Nanobody variants against a DUF1330 domain-containing protein from Alphaproteobacteria

Target sequence: MAAYIIVDLDIKDAGTFERYRQEVPALIRKHGGEYLVRGGAVRVYEGAWQPKRVVLFRFPSMRAIDDFMNDPAYAELKALRHAIADTDLVAVEGV

Starting nanobody (both chains numbered sequentially, without an antibody scheme): QVQLQESGGGLVQPGGSLRLSCAASGTSISALVLGWYRQAPGKERELVASILSSGKTFYAESVEGRFTISRDNVKNTLYLQMNSLKPEDTAMYYCRDLITKSWGQGTQVTVSS

The two are predicted to dock like this:
């Protein structure tokens, strides 16, 4: 079953983030992932959640997401992202 | 556990240069993901430069073109070369291991005219 990563980012350093986001696509592709949403416009219809920047990835499986999240090459980029953005990130299985 | 010690801060005129050093102990610097932060009075710490284990570097827009992060694996030391310094660069500067979140003690840089 396809699986998805949903990210909400509150970016504190836009310049460093721009450089960071250029490095991520290769790691996403390595694990069979693809962007479905990359910071598109957000409209809140209900609830208290006020997203800042939403990113949505599709992966072939939850295992593929686990492999991406545990990839040593991603660990360093993840640390950089944490230094320049507040992040909420979840993985969810699709239908 | 990595231990980090900054040095090289001081008082400098606008347009001047300084080189900060961060000596690492407890592990090899070549395997670390490192950054320089600064904290001006009344502000939060902000990342100004970082270097990945691969050697790839990243800079805040406010310092790009003026600051250079580098490391010397033989001396196990991280550097920040700061050129064309401005009064707004006045801050306490810290080095940090971005993976373990370990901080150094800080070194003061003051740019005054």
């Amino acid at each position: 079953m396809a699986a998805y990563i949903i990210v909400d980012l509150d970016i504190k350093d836009a310049g460093t983030f721009e450089r960071y986001r250029q490095e991520v696509p290769a790691l996403i592709r390595k694990h069979g992932g693809e962007y479905l949403v990359r910071g598109g416009a957000v409209r809140v219809y209900e609830g208290a959640w006020q997203p800042k920047r939403v990113v949505l990835f599709r992966f072939p499986s939850m295992r593929a997401i686990d492999d991406f999240m545990n990839d040593p090459a991603y660990a360093e980029l993840k640390a950089l992202r944490h230094a320049i953005a507040d992040t909420d990130l979840v993985a969810v299985e699709g239908v | 556990q990595v231990q980090l010690q900054e040095s090289g801060g001081g008082l400098v005129q606008p347009g001047g240069s300084l080189r900060l050093s961060c000596a690492a102990s407890g592990t090899s610097i070549s395997a670390l993901v490192l950054g320089w932060y600064r904290q001006a009075p009344g502000k939060e710490r902000e990342l100004v430069a970082s270097i990945l284990s691969s050697g790839k570097t990243f800079y805040a827009e406010s310092v790009e073109g003026r600051f250079t992060i580098s490391r010397d694996n033989v001396k196990n030391t991280l550097y920040l070369q700061m050129n064309s310094l401005k009064p707004e660069d006045t801050a306490m500067y810290y080095c940090r291991d971005l993976i373990t979140k370990s901080w150094g003690q800080g070194t003061q840089v003051t740019v005054s005219s």

All structures and binding outcomes here were predicted by computer, and none was measured.

1. Changing Lys56 to Pro in CDR2 of the starting nanobody, the first template, was predicted to impair binding. The lysine had rested against the target's Glu23 and formed a salt bridge with it, whereas the variant could not be placed reliably. Proline removes the charge and constrains the backbone, and either may have mattered.

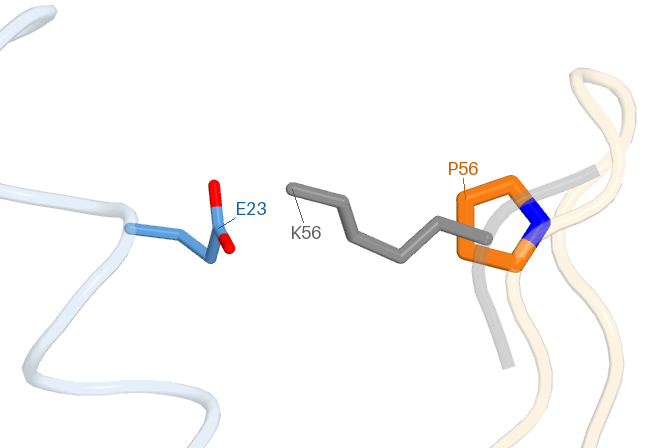
Lys56 to Pro beside Glu23, with the old side chain in gray, the new one in orange and the target residue in blue. Throughout, dashed lines are the polar contacts of just the one model drawn; the discussion ignores those that don't recur across predictions.

2. With Ser53 to Asn and Phe58 to Asp, both in CDR2, predicted affinity was far lower. Ser53 had hydrogen-bonded to the target's Glu76 through backbone and side chain, while Phe58 had lain against the target's Arg19 and Leu80. No dependable binding geometry emerged. A carboxylate is a poor partner for leucine, but the substitutions were not separated.

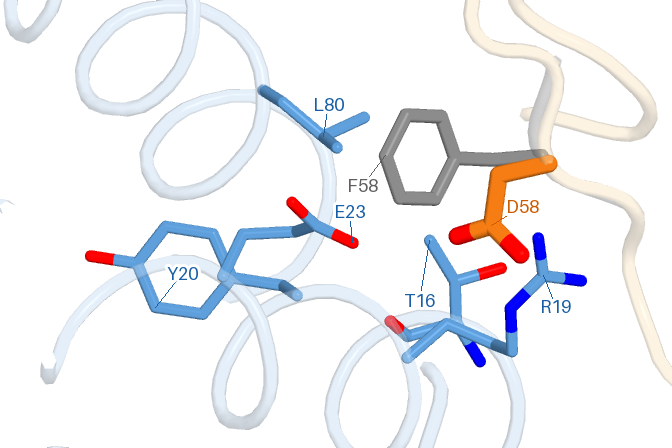
Phe58 to Asp, overlaid on the template's pose, near target Thr16, Arg19 and Leu80.

3. Lys56 to Leu, combined with Ile99 to Arg in CDR3, was predicted to improve binding. Leu56 still touched the target's Glu23, so the salt bridge was dispensable in this combination. Arg99 lay against the target's Ala79, as isoleucine had. The nanobody also gained nonpolar contacts, from framework Leu47 to target Ile84 and from CDR3 Leu98 to target Leu80. This broader packing may explain the gain, though neither substitution could be credited alone. The variant became the template.

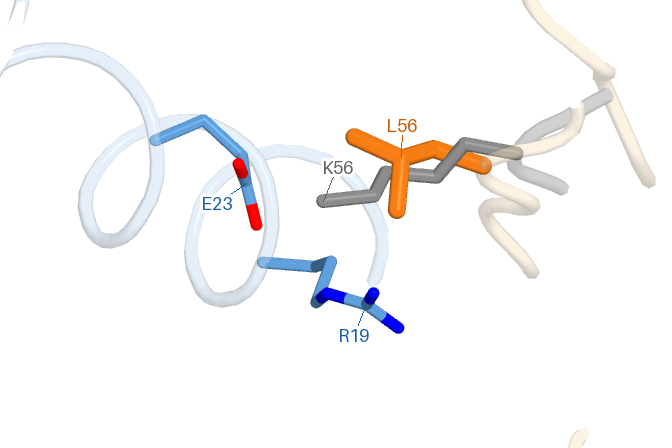
Lys56 to Leu with target Arg19 and Glu23.

4. The CDR2 pair Leu52 to Thr and Ser54 to Tyr was predicted to diminish binding sharply. Leu52 had packed against the target's Glu76, which Ser54 only grazed. The variant's position on the target was uncertain, leaving open whether lost leucine packing or added tyrosine bulk was responsible.

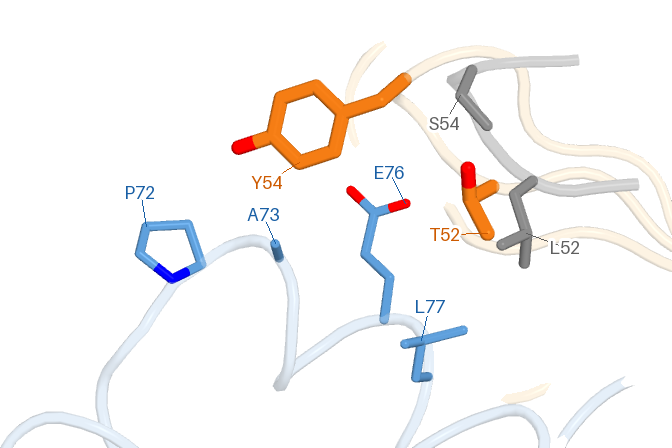
Leu52 to Thr and Ser54 to Tyr near target Glu76 and Leu77.

5. Predicted affinity fell steeply with Leu52 to Ile and Phe58 to His. In the template, Leu52 met the target's Glu76, and Phe58 covered the target's Thr16, Arg19 and Leu80. The variant yielded no trustworthy complex. Isoleucine branches closer to the backbone and histidine is more polar, so both could have disturbed the fit.

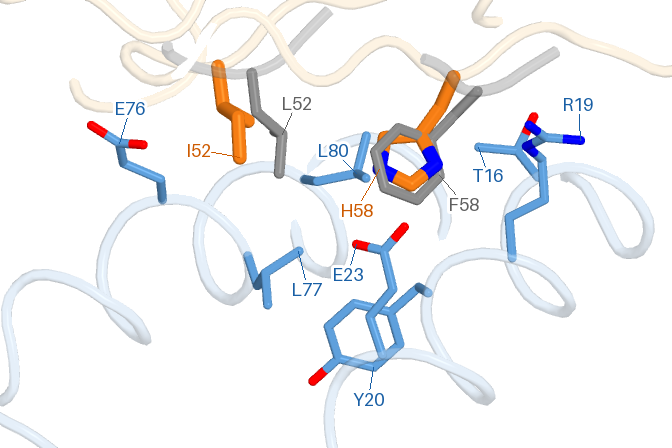
Leu52 to Ile and Phe58 to His among target Thr16, Arg19, Glu76 and Leu80.

6. On its own, Phe58 to Ile was predicted to be very harmful. The ring's contacts with the target's Thr16, Arg19 and Leu80 gave way to an uncertain arrangement. Since isoleucine is also hydrophobic, the site probably depended on the ring's reach or flat shape.

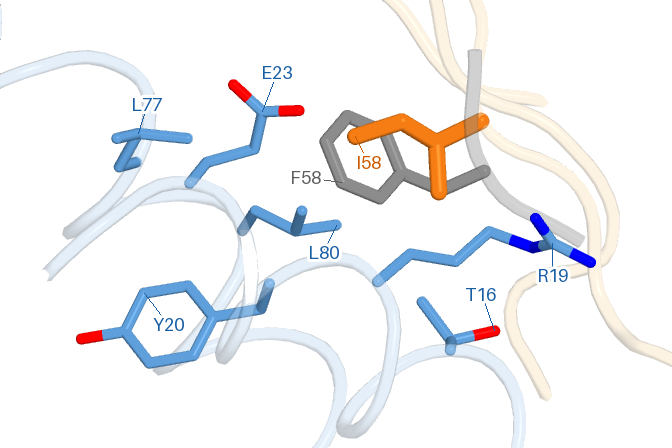
Phe58 to Ile facing target Thr16, Arg19 and Leu80.

7. Arg99 to Tyr lowered predicted affinity. Tyrosine kept the contact with the target's Ala79 and added a hydrogen bond to the backbone of the target's Ala75, so the contacts did not explain the decline. Arginine's positive charge may have suited the surroundings of the target's acidic Glu76, although no salt bridge was seen.

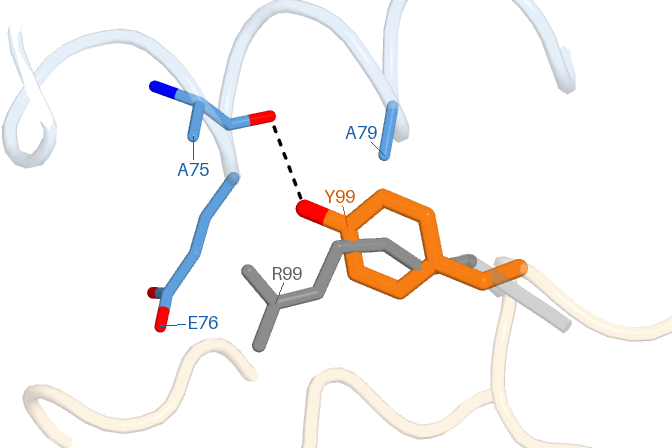
Arg99 to Tyr beside target Ala75, Glu76 and Ala79.

8. Together, Ser54 to Met and Tyr59 to Asn in CDR2 were predicted to impair binding. Methionine, like serine, only brushed the target's Glu76. Tyr59 had made backbone hydrogen bonds with the target's Thr16, but asparagine scarcely reached that residue or the target's Arg19. The nanobody's Leu47 and Leu98 also lost their packing against target Ile84 and Leu80, suggesting a wider loosening of the interface.

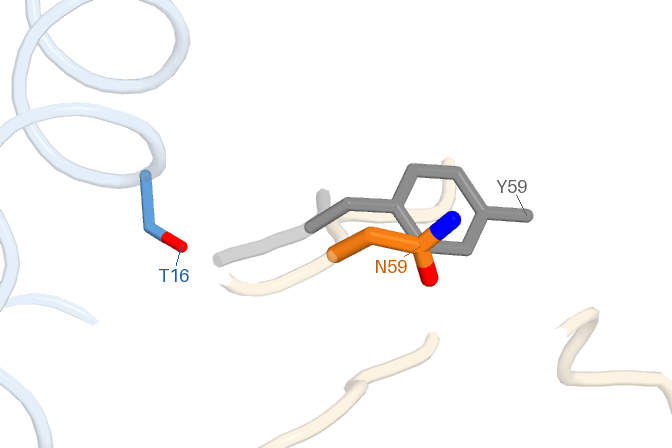
Tyr59 to Asn next to target Thr16.

9. Phe58 to Leu gave a much lower predicted affinity. With the ring gone from the target's Thr16, Arg19 and Leu80, the nanobody had no well-defined placement. Leucine branches differently from isoleucine yet fared similarly, which supported a need for an aromatic face.

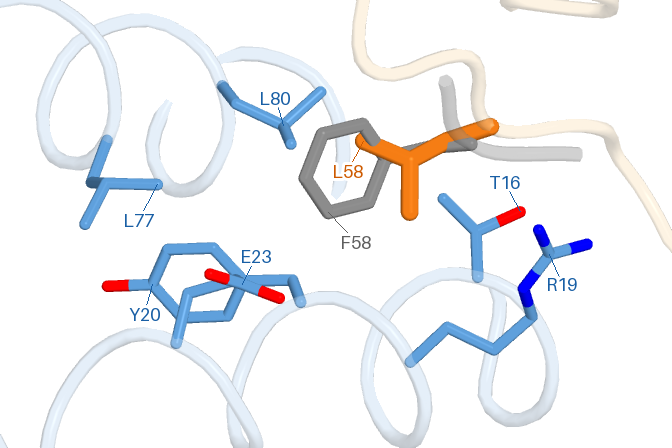
Phe58 to Leu near target Thr16, Arg19 and Leu80.

10. Ser28 to Ala in CDR1 was predicted to be harmless, leaving binding about the same. Neither residue touched the target consistently, so the hydroxyl apparently contributed little. The template kept serine.

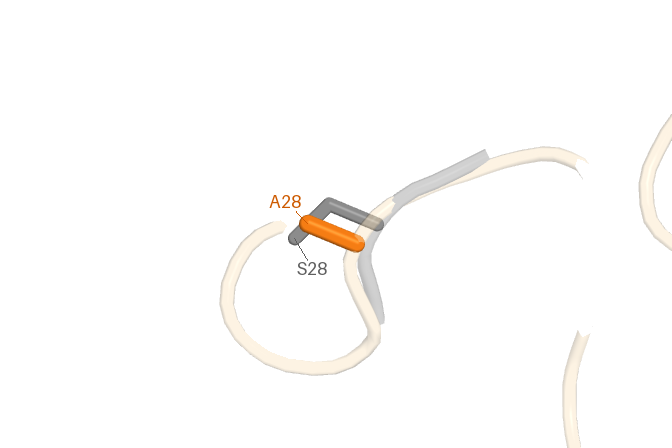
Ser28 to Ala, with no target residue close enough to be drawn.

11. Combining Leu56 to Gly with Tyr59 to Ala was predicted to diminish binding greatly. Leu56 had leaned on the target's Glu23, and the Tyr59 backbone had bonded to the target's Thr16. The variant could not be positioned with confidence. Trimming both side chains may have removed packing and made CDR2 too flexible.

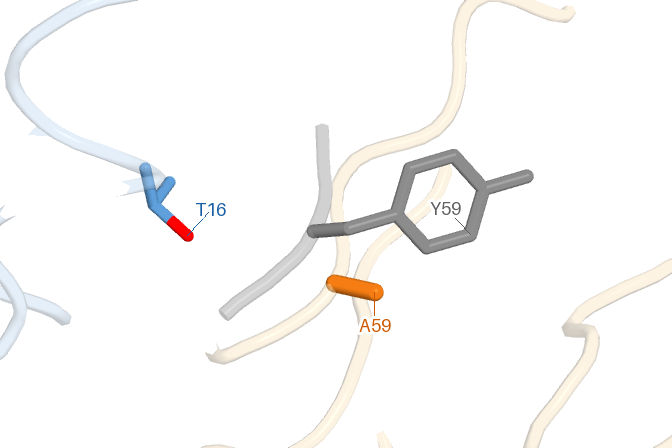
Tyr59 to Ala beside target Thr16.

12. Tyr59 to Trp was predicted to boost binding. Tryptophan preserved the backbone hydrogen bonds with the target's Thr16 and added packing against the target's Arg19. A broad indole ring is well suited to lying along an arginine side chain, which plausibly accounted for the gain. This variant became the template.

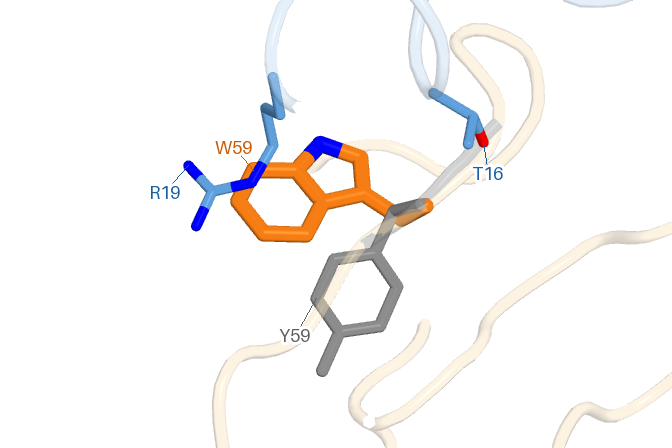
Tyr59 to Trp with target Thr16 and Arg19.

13. Predicted affinity was far lower for Val33 to Asp in CDR1 together with Phe58 to Tyr. Val33 had contacted the target's Glu76, and Phe58 in this template touched the target's Tyr20 as well as Thr16, Arg19 and Leu80. No reliable complex was obtained. Aspartate may have repelled the glutamate, or the tyrosine hydroxyl may have crowded the ring's site.

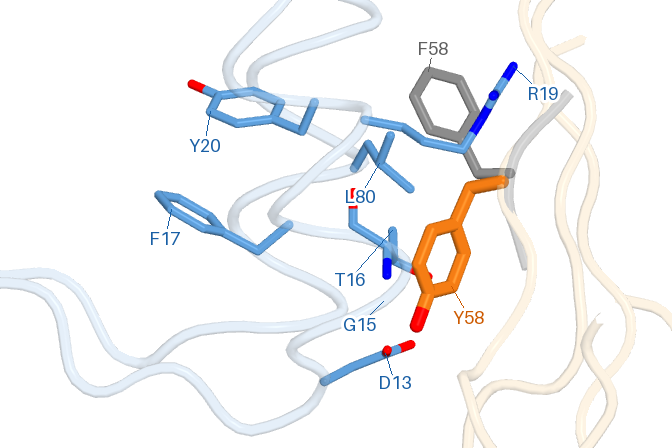
Phe58 to Tyr, overlaid on the template's pose, among target Thr16, Arg19, Tyr20 and Leu80.

14. Trp59 to Asp was predicted to impair binding severely. Aspartate retained backbone hydrogen bonding to the target's Thr16, but lost the bond between the two main chains and the packing on the target's Arg19, with which it formed no salt bridge. The nanobody's Leu47, Phe58 and Leu98 also came away from target Ile84, Tyr20 and Leu80, respectively. A large ring here seemed to help seat the whole interface.

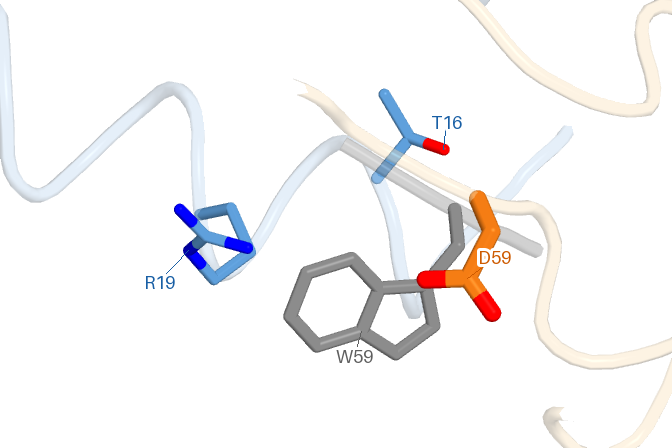
Trp59 to Asp near target Thr16 and Arg19.

15. Replacing Ser50 with Tyr in CDR2 was predicted to be highly harmful. Serine had made only glancing contact with the target's Leu80, and the tyrosine variant had no dependable placement. There was probably too little room for a ring.

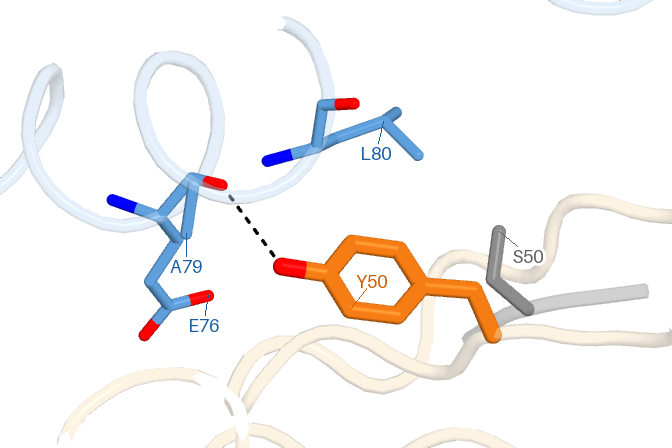
Ser50 to Tyr facing target Glu76, Ala79 and Leu80.

16. Ser53 to Asp with Phe58 to Gln reduced predicted affinity by a wide margin. Ser53 had hydrogen-bonded to the target's Glu76, and Phe58 had nestled among the target's Thr16, Arg19, Tyr20 and Leu80. The variant's binding geometry was unresolved. Charge repulsion from the glutamate and loss of the ring were both plausible causes.

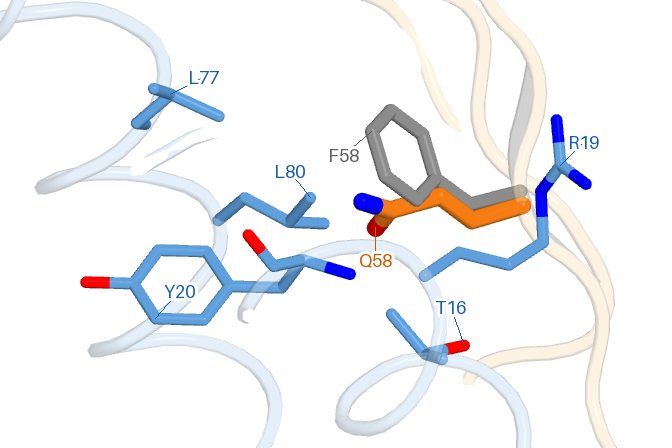
Phe58 to Gln, overlaid on the template's pose, near target Arg19, Tyr20 and Leu80.

17. Phe58 to His, this time alone, was predicted to diminish binding. Histidine still contacted the target's Thr16, Arg19 and Leu80, and gained packing and a hydrogen bond with the target's Glu23. However, it lost the target's Tyr20, and the nanobody's Thr57 lost its backbone hydrogen bond to target Arg19. The smaller, polar ring appeared to be only a partial substitute for phenylalanine.

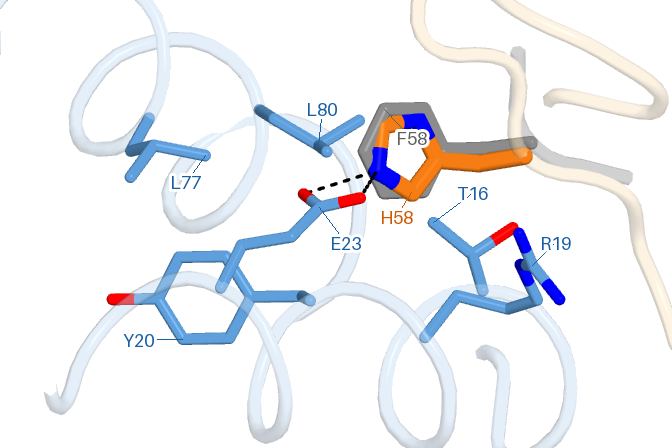
Phe58 to His among target Arg19, Tyr20, Glu23 and Leu80.

18. Val33 to Ala was predicted to be helpful. Alanine packed against the target's Glu76 as valine had, while the nanobody's Leu98 lost a contact with target Ala83. The contacts offered no clear explanation, though a smaller side chain may have given the glutamate more room. The substitution was kept.

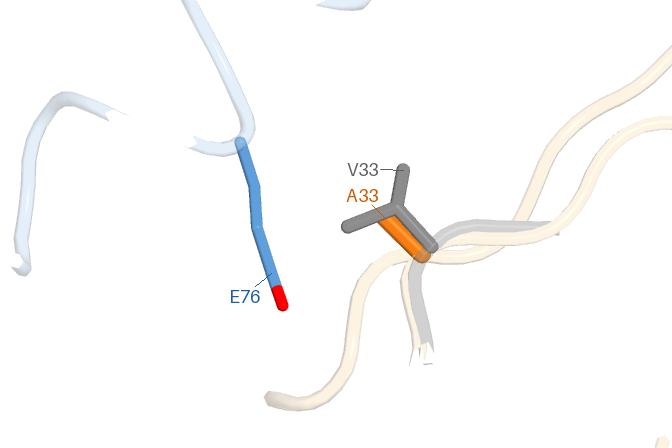
Val33 to Ala beside target Glu76.

The best design overall carried Val33 to Ala, Lys56 to Leu, Tyr59 to Trp and Ile99 to Arg. Its predicted affinity was far higher than that of the starting nanobody, and its interface was modelled with confidence.

Final sequence: QVQLQESGGGLVQPGGSLRLSCAASGTSISALALGWYRQAPGKERELVASILSSGLTFWAESVEGRFTISRDNVKNTLYLQMNSLKPEDTAMYYCRDLRTKSWGQGTQVTVSS

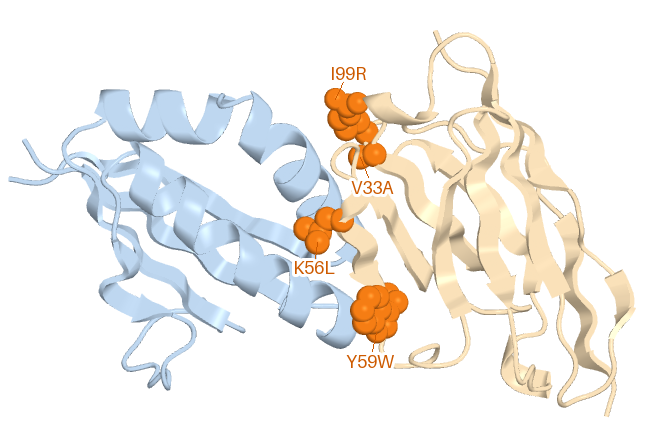
The final complex, with the target in pale blue, the nanobody in pale orange and the side chains that differ from the start as orange spheres.

On this helical face of the target, the predictions favored an interface carried mainly by CDR2. They preferred phenylalanine at nanobody position 58, against target Thr16, Arg19, Tyr20 and Leu80, and a large aromatic at 59, with tryptophan best, packing on target Arg19. Backbone hydrogen bonds from Thr57 and Trp59 tied the nanobody to target Arg19 and Thr16. Around target Glu76, the favored design had a small alanine at 33, leucine at 52 and a hydrogen-bonding serine at 53, although the last two were changed only in combinations. The nanobody's Leu47 and Leu98 covered target Ile84 and Leu80, while Leu56 and Arg99, introduced together, met target Glu23 and Ala79.

The predictions disfavored aliphatic residues or histidine at nanobody position 58, aspartate at 59, proline at 56, and tyrosine at 50 or 99. Acidic residues near target Glu76 also looked unfavorable, on the weaker evidence of paired substitutions. An added hydrogen bond was not in itself enough to raise predicted affinity.